Designing a minibinder for oxidized low-density lipoprotein receptor 1

An exposed strand edge offers backbone groups that need hydrogen-bond partners, while the aromatic rings and serines beside it mix oily surface with polar surface. That is the problem facing a 66-residue minibinder at this site on the C-type lectin domain of human oxidized low-density lipoprotein receptor 1. All structures and binding effects here are computed rather than measured, and may be mistaken.

Target: HGENCYLFSSGSFNWEKSQEKCLSLDAKLLKINSTADLDFIQQAISYSSFPFWMGLSRRNPSYPWLWEDGSPLMPHLFRVRGAVSQTYPSGTCAYIQRGAVYAENCILAAFSICQ

Starting binder: MKKKIIFVFDEDEDNFDEARAFAMNMLGASSPSELKRKVEENKIELQSDEGRTYEIEDDGTFKLIQ

The predicted pose of the binder on its target:
Amino acid sequence: HGENCYLFSSGSFNWEKSQEKCLSLDAKLLKINSTADLDFIQQAISYSSFPFWMGLSRRNPSYPWLWEDGSPLMPHLFRVRGAVSQTYPSGTCAYIQRGAVYAENCILAAFSICQ
Amino acid sequence: MKKKIIFVFDEDEDNFDEARAFAMNMLGASSPSELKRKVEENKIELQSDEGRTYEIEDDGTFKLIQ
């Protein structure tokens, strides 16, 4: 897909399955690189109450948040809320819901955004 | 400059009802005709995970266009 295409999938899956779904569409889970990107996504989901997985995860709280490409989350971009102190066997993943980003167990199901 | 939003759904079997409900939630639409209007206003592309492209009729029916 083109670099500015965002795919919102109607299927709800855990993080790994969502990643596989994006790959099947020749895409990857959402990476937010700027406040402009964040603002666009927040507007796009402004009517929705659904949680959407993005491509941000970490193994436990002692590790930095990393995007799928291995780059770290920029510290001033947004604050990750929710289960930020928890350690899960399957890791911790980030979703966006109603304009805020939350940490949660990667095995839980959510919708997803690919790009 | 221009960003594209694509809603992707599984066209397998009866997924159109789920796809319609998802799109209505995303766009804040309360009726099929409002959904069609908002899809057009926001230039939303509707695609299946098989790559087929659809449009919404006034009654909310998904119509294959390629």

At the start, binder K4, I6 and V8 pair their backbone with the target stretch from N4 to S10, and the binder's first helix sets F22, N25 and M26 against the neighboring surface. Each trial alters the working design, meaning the best so far, and its replacements carry forward only where stated.

Problem 1. Determine whether the variant with M1S, K3R, F7L and D14M retains, exceeds, or falls short of the starting design's predicted binding.

Solution. It slightly exceeds it and becomes the working design. Binder R3, like the lysine, rests against target Y6 and F40 and forms a salt bridge with D37. Binder L7 keeps the contact with target F8. Position 1 loses a faint touch on target N4, and position 14 has no steady partner. Such similar contacts single out no replacement.

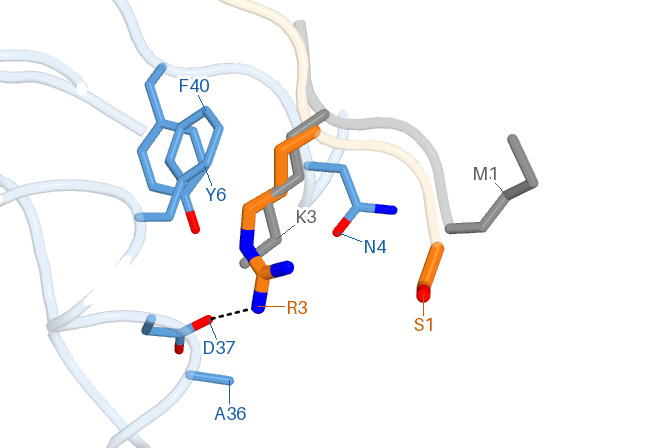
K3R and M1S near target N4, Y6, D37 and F40, with old side chains gray, new ones orange and target residues blue. The close-ups each come from a single predicted structure, whose polar contacts are dashed; the description keeps to bonds found in a majority of the models.

Problem 2. Do D10Q, F22Q and G28Y improve complementarity at the interface?

Solution. No, predicted binding worsens greatly. Binder F22 lies among target F8, S9, S10, F50 and F111, whereas glutamine engages only S10. Binder Q10 loses a hydrogen bond to target S10, and binder N25 lets go of target S48, although the new Y28 reaches target Y47, S48 and S49. Lost aromatic packing is a plausible cause, but is not isolated.

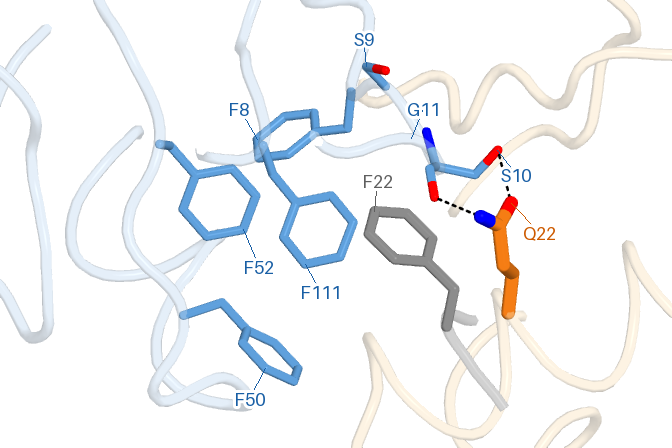
F22Q with target F8, S10, F50 and F111.

Problem 3. Relative to the working design, is the N25E variant a tighter or a looser binder?

Solution. Tighter, by prediction, and N25E is kept. Both helix side chains lie against target S48 and F50. Asparagine hydrogen-bonds to target S48, while glutamate bonds to target S49, including its backbone. The longer reach probably brings the carboxylate, a good acceptor, to the donors in this loop.

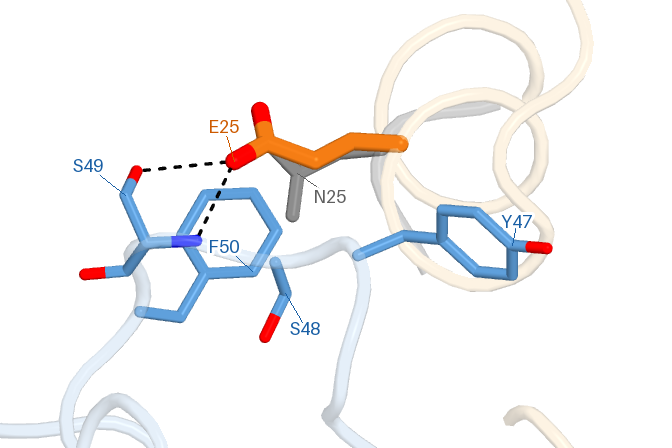
N25E beside target Y47, S48, S49 and F50.

Problem 4. Determine whether the S1H variant retains, exceeds, or falls short of the working design's predicted binding.

Solution. It roughly retains it, and serine stays. Histidine trades a hydrogen bond with target N4 for a glancing contact, while binder E13 meets target F13. A bond at the chain's tip may be worth little.

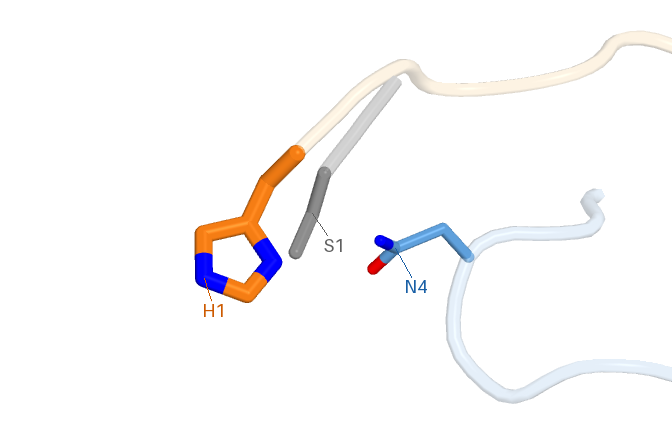
S1H beside target N4.

Problem 5. Does I5L improve complementarity with the target?

Solution. No, modelled binding becomes far worse. On the binder's pairing strand, isoleucine nestles against target F8 and F40. Leucine keeps target F8 but exchanges F40 for A44, and binder D10 loses its backbone hydrogen bond to target S10. The isomers are equally large, so shape likely matters: isoleucine branches nearer the backbone, which favors a strand and may fit these rings better.

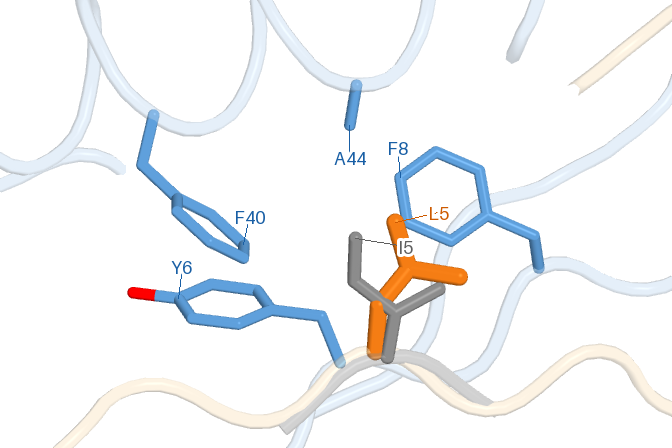
I5L among target Y6, F8, F40 and A44.

Problem 6. Is the variant with K4Y, M26T and G28L tighter or looser than the working design?

Solution. Much looser, in the prediction. Binder M26 reaches target F8, F50 and F52, which the shorter, more polar threonine only grazes. Binder Y4 preserves the strand pairing, and L28 gains contact with target Y47. Leaving the aromatic patch underfilled probably hurts, though the other replacements may share the blame.

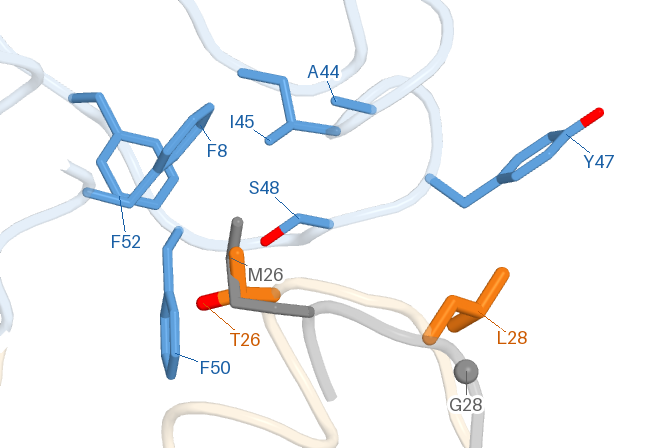
M26T and G28L with target F8, Y47, F50 and F52.

Problem 7. Determine whether the variant with K4M, I5Y and E25L retains, exceeds, or falls short of the working design's computed binding.

Solution. It falls far short. Binder M4 maintains the backbone pairing, but Y5 gives up target F40 for A44. Binder L25 still meets target F50, yet its hydrocarbon side chain cannot hydrogen-bond to target S49. Either loss could matter, judging from the earlier single replacements at positions 5 and 25.

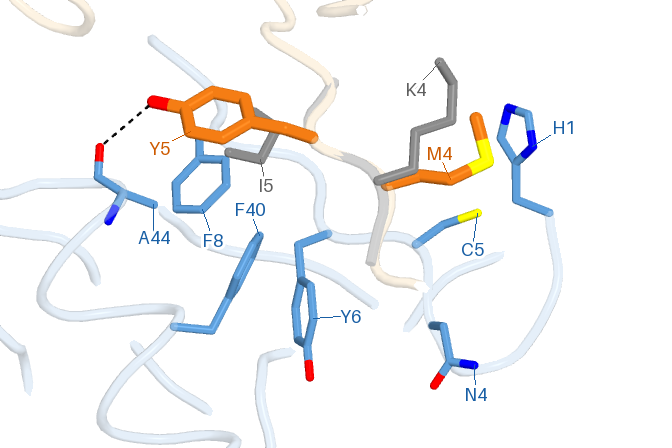
K4M and I5Y with target C5, F8, F40 and A44.

Problem 8. Do E50L and E55T improve the fit to the target?

Solution. No, predicted binding is essentially unchanged. Neither the binder's loop position 50 nor its strand position 55 steadily contacts the target, before or after, which may be why their charges are dispensable.

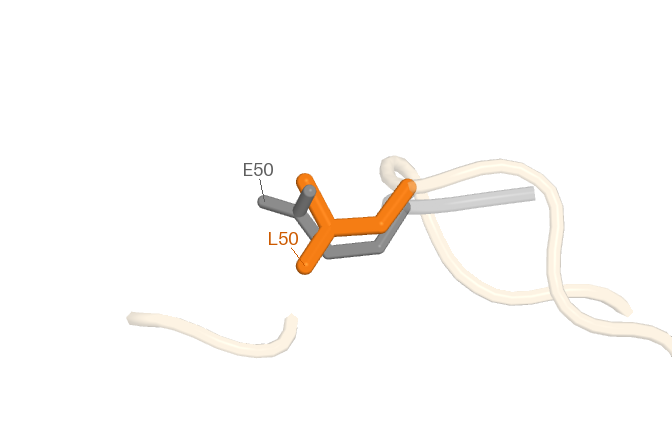
E50L, with no target residue close enough to draw.

Problem 9. Relative to the working design, is the E40K variant tighter or looser?

Solution. It is predicted to be looser. The charge reverses in the binder's second helix, where neither side chain has a steady target partner. Elsewhere, binder D10 loses its bonds to target S10 and K21. The effect may be indirect, and the local contacts do not explain it.

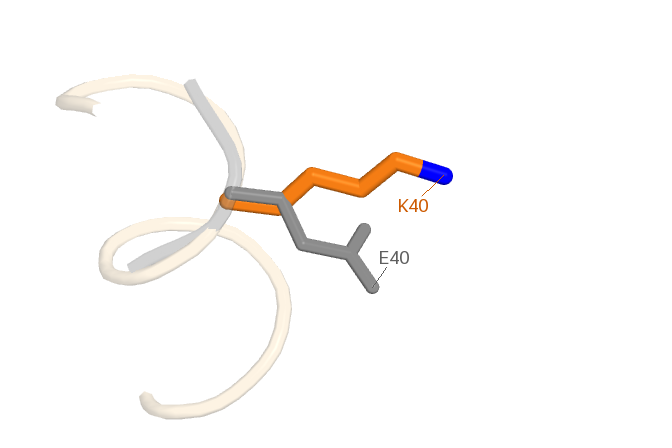
E40K, with no target residue within drawing range.

Problem 10. Determine whether the variant with R3K, E25D, I44Y and Q47V retains, exceeds, or falls short of the working design's modelled binding.

Solution. It falls short by a wide margin. Binder K3 keeps arginine's partners, and Y44 and V47 have little or no target contact. Binder D25 bonds to target S48 instead of S49, as asparagine does. This suggests that position 25 needs glutamate's length and that charge alone is insufficient, although the combined replacements leave the cause open.

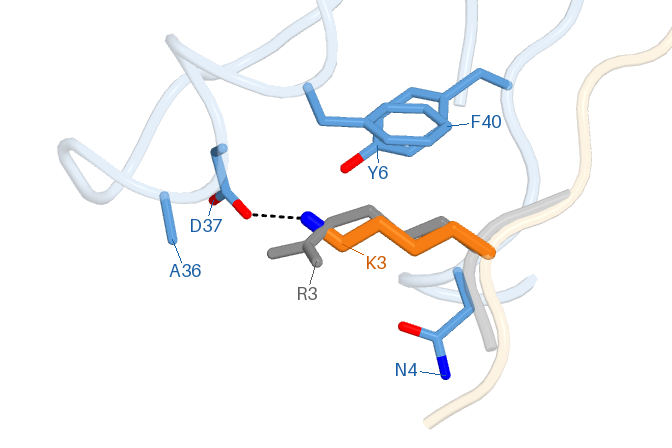
R3K near target Y6, D37 and F40.

Problem 11. Do D10P, D12E and E13Q improve complementarity at the interface?

Solution. Yes, predicted binding improves, and all three loop replacements join the working design. Binder P10 lies against target S10 and G11, giving up the aspartate's backbone hydrogen bond to S10 and salt bridge with K21. Binder position 12 remains unengaged, and 13 still skims target F13. Proline may stiffen the loop usefully, but its share is unknown.

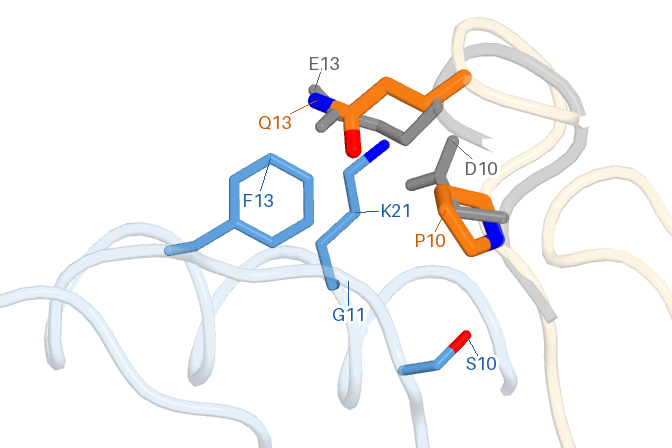
D10P and E13Q with target S10, G11, F13 and K21.

Problem 12. Is the variant with R3V, F22I, E25Y and G28V tighter or looser than the working design?

Solution. It is expected to be far looser. The variant cannot be placed reliably on the target, so its contacts are unknown. It removes the side chains that bridge to target D37, cover F50 and F111, and bond to S49, and it replaces a flexible glycine near target Y47. Disturbing these together plausibly undoes the interface.

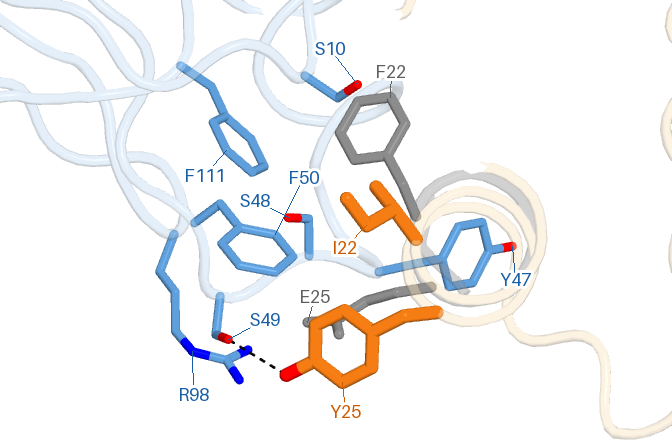
E25Y and F22I with target S48, S49, F50 and F111.

Problem 13. Determine whether the variant with K2P, E45L and Q47R retains, exceeds, or falls short of the working design's predicted binding.

Solution. It about retains it, and the working design stands. Before and after, binder position 2 brushes target N4, position 47 brushes target H1, and position 45 has no lasting partner. Binder S1 gains a backbone hydrogen bond to target N4 without evident net benefit.

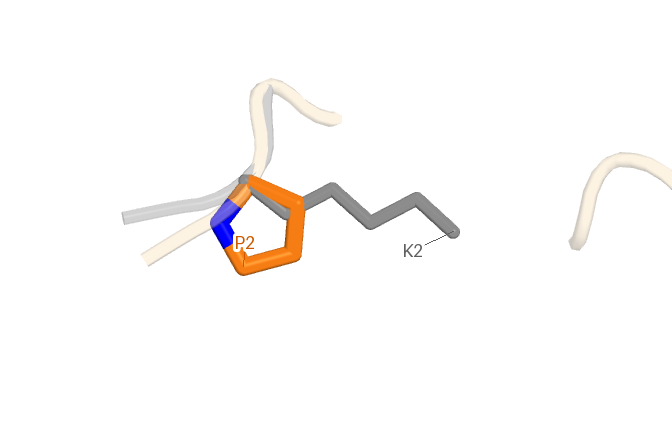
K2P, with no target residue near enough to show.

Problem 14. Do S1M and I6V improve complementarity with the target?

Solution. No, computed binding probably worsens. Binder position 1 stays only loosely associated with target N4. The smaller V6 loses touch with target H1 but preserves contact with target L7 and backbone bonds to Y6 and F8. These small differences offer no firm explanation.

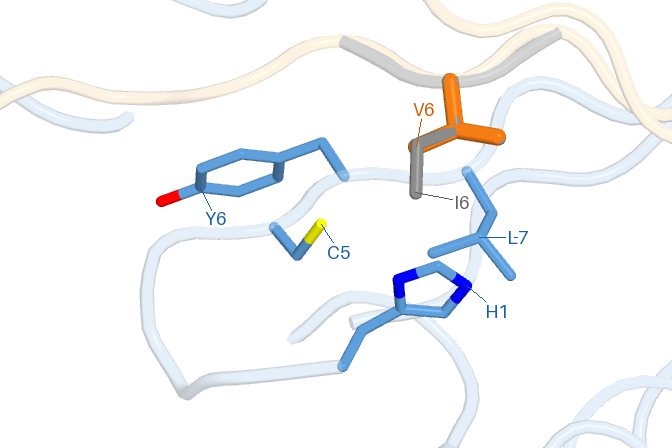
I6V beside target H1, C5, Y6 and L7.

Problem 15. Relative to the working design, is the variant with K2P and F16H tighter or looser?

Solution. Slightly tighter, by prediction, and both are kept. Binder P2 only grazes target N4, as lysine does, and helix position 16 has no steady contact either way. Binder S1 gains its backbone bond to target N4, but that also accompanies K2P in the neutral trial 13. The contacts leave this gain unexplained.

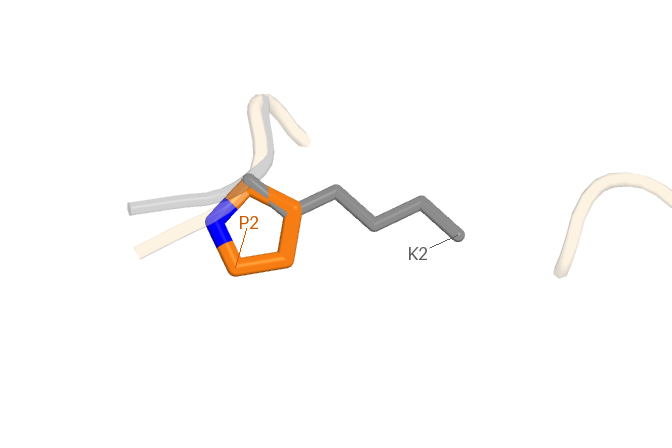
K2P, with no target residue close enough to appear.

Problem 16. Determine whether the variant with P2S, I6V, N15S and E18D retains, exceeds, or falls short of the working design's expected binding.

Solution. It approximately retains it and is set aside. Binder V6 keeps the strand pairing and contact with target L7, while positions 2, 15 and 18 remain marginal. Binder Q13 loses target S12 and F13 as binder F22 gains target F8. Valine seems tolerable at position 6, at least in this company.

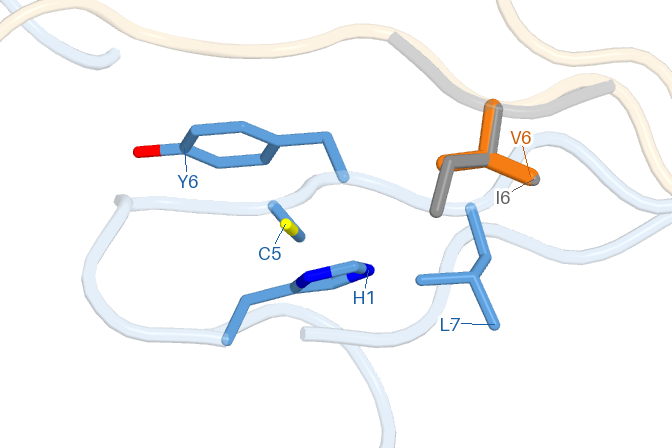
I6V with target H1, C5, Y6 and L7.

Problem 17. Do S1E, K4M, P10N and M14T improve the fit at the interface?

Solution. No, predicted binding stays about level, and none is kept. Binder E1 and M4 preserve their backbone hydrogen bonds, which need no particular side chain. Binder N10 meets target F13 instead of S10 and G11, and T14 draws back from target S10. Binder F22 gains target F8 and F52, perhaps offsetting those losses.

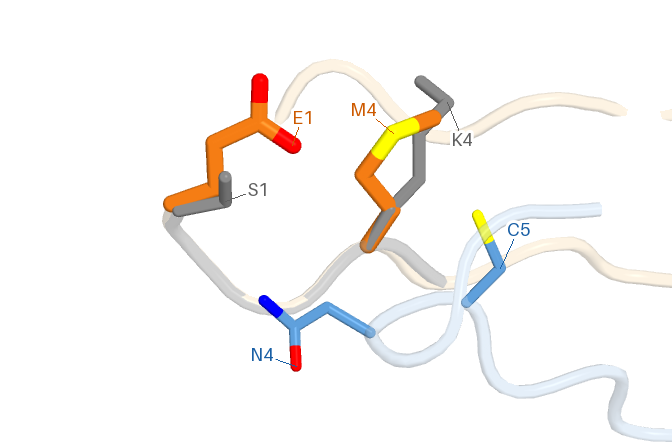
K4M and S1E near target N4 and C5.

The best design overall comes from trial 15 and carries M1S, K2P, K3R, F7L, D10P, D12E, E13Q, D14M, F16H and N25E. Its predicted binding is far better than the starting design's, and its interface is modelled with confidence.

Final binder: SPRKIILVFPEEQMNHDEARAFAMEMLGASSPSELKRKVEENKIELQSDEGRTYEIEDDGTFKLIQ

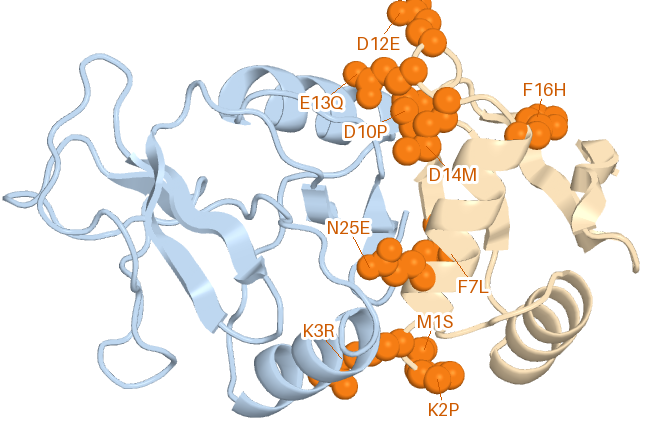
The whole final complex, with the target pale blue, the binder pale orange and side chains that differ from the start as orange spheres.

The predictions favor a binder strand whose positions 4, 6 and 8 pair with the target backbone, with isoleucine at 5 against target F8 and F40. Nearby, a long positive side chain at binder position 3 meets target D37, while farther along the site binder D49 pairs with target K21. The loop after the strand does well with P10, E12 and Q13 together, though proline does not appear essential.

On the binder's helix, they favor an aromatic ring at 22 and a long hydrophobic side chain at 26 over the target's phenylalanines, both inferred from combined replacements, and glutamate at 25 to reach target S49. They disfavor leucine at binder position 5, lysine at 40, and combinations that put tyrosine at 5, make 22 or 26 polar, or give up the glutamate at 25.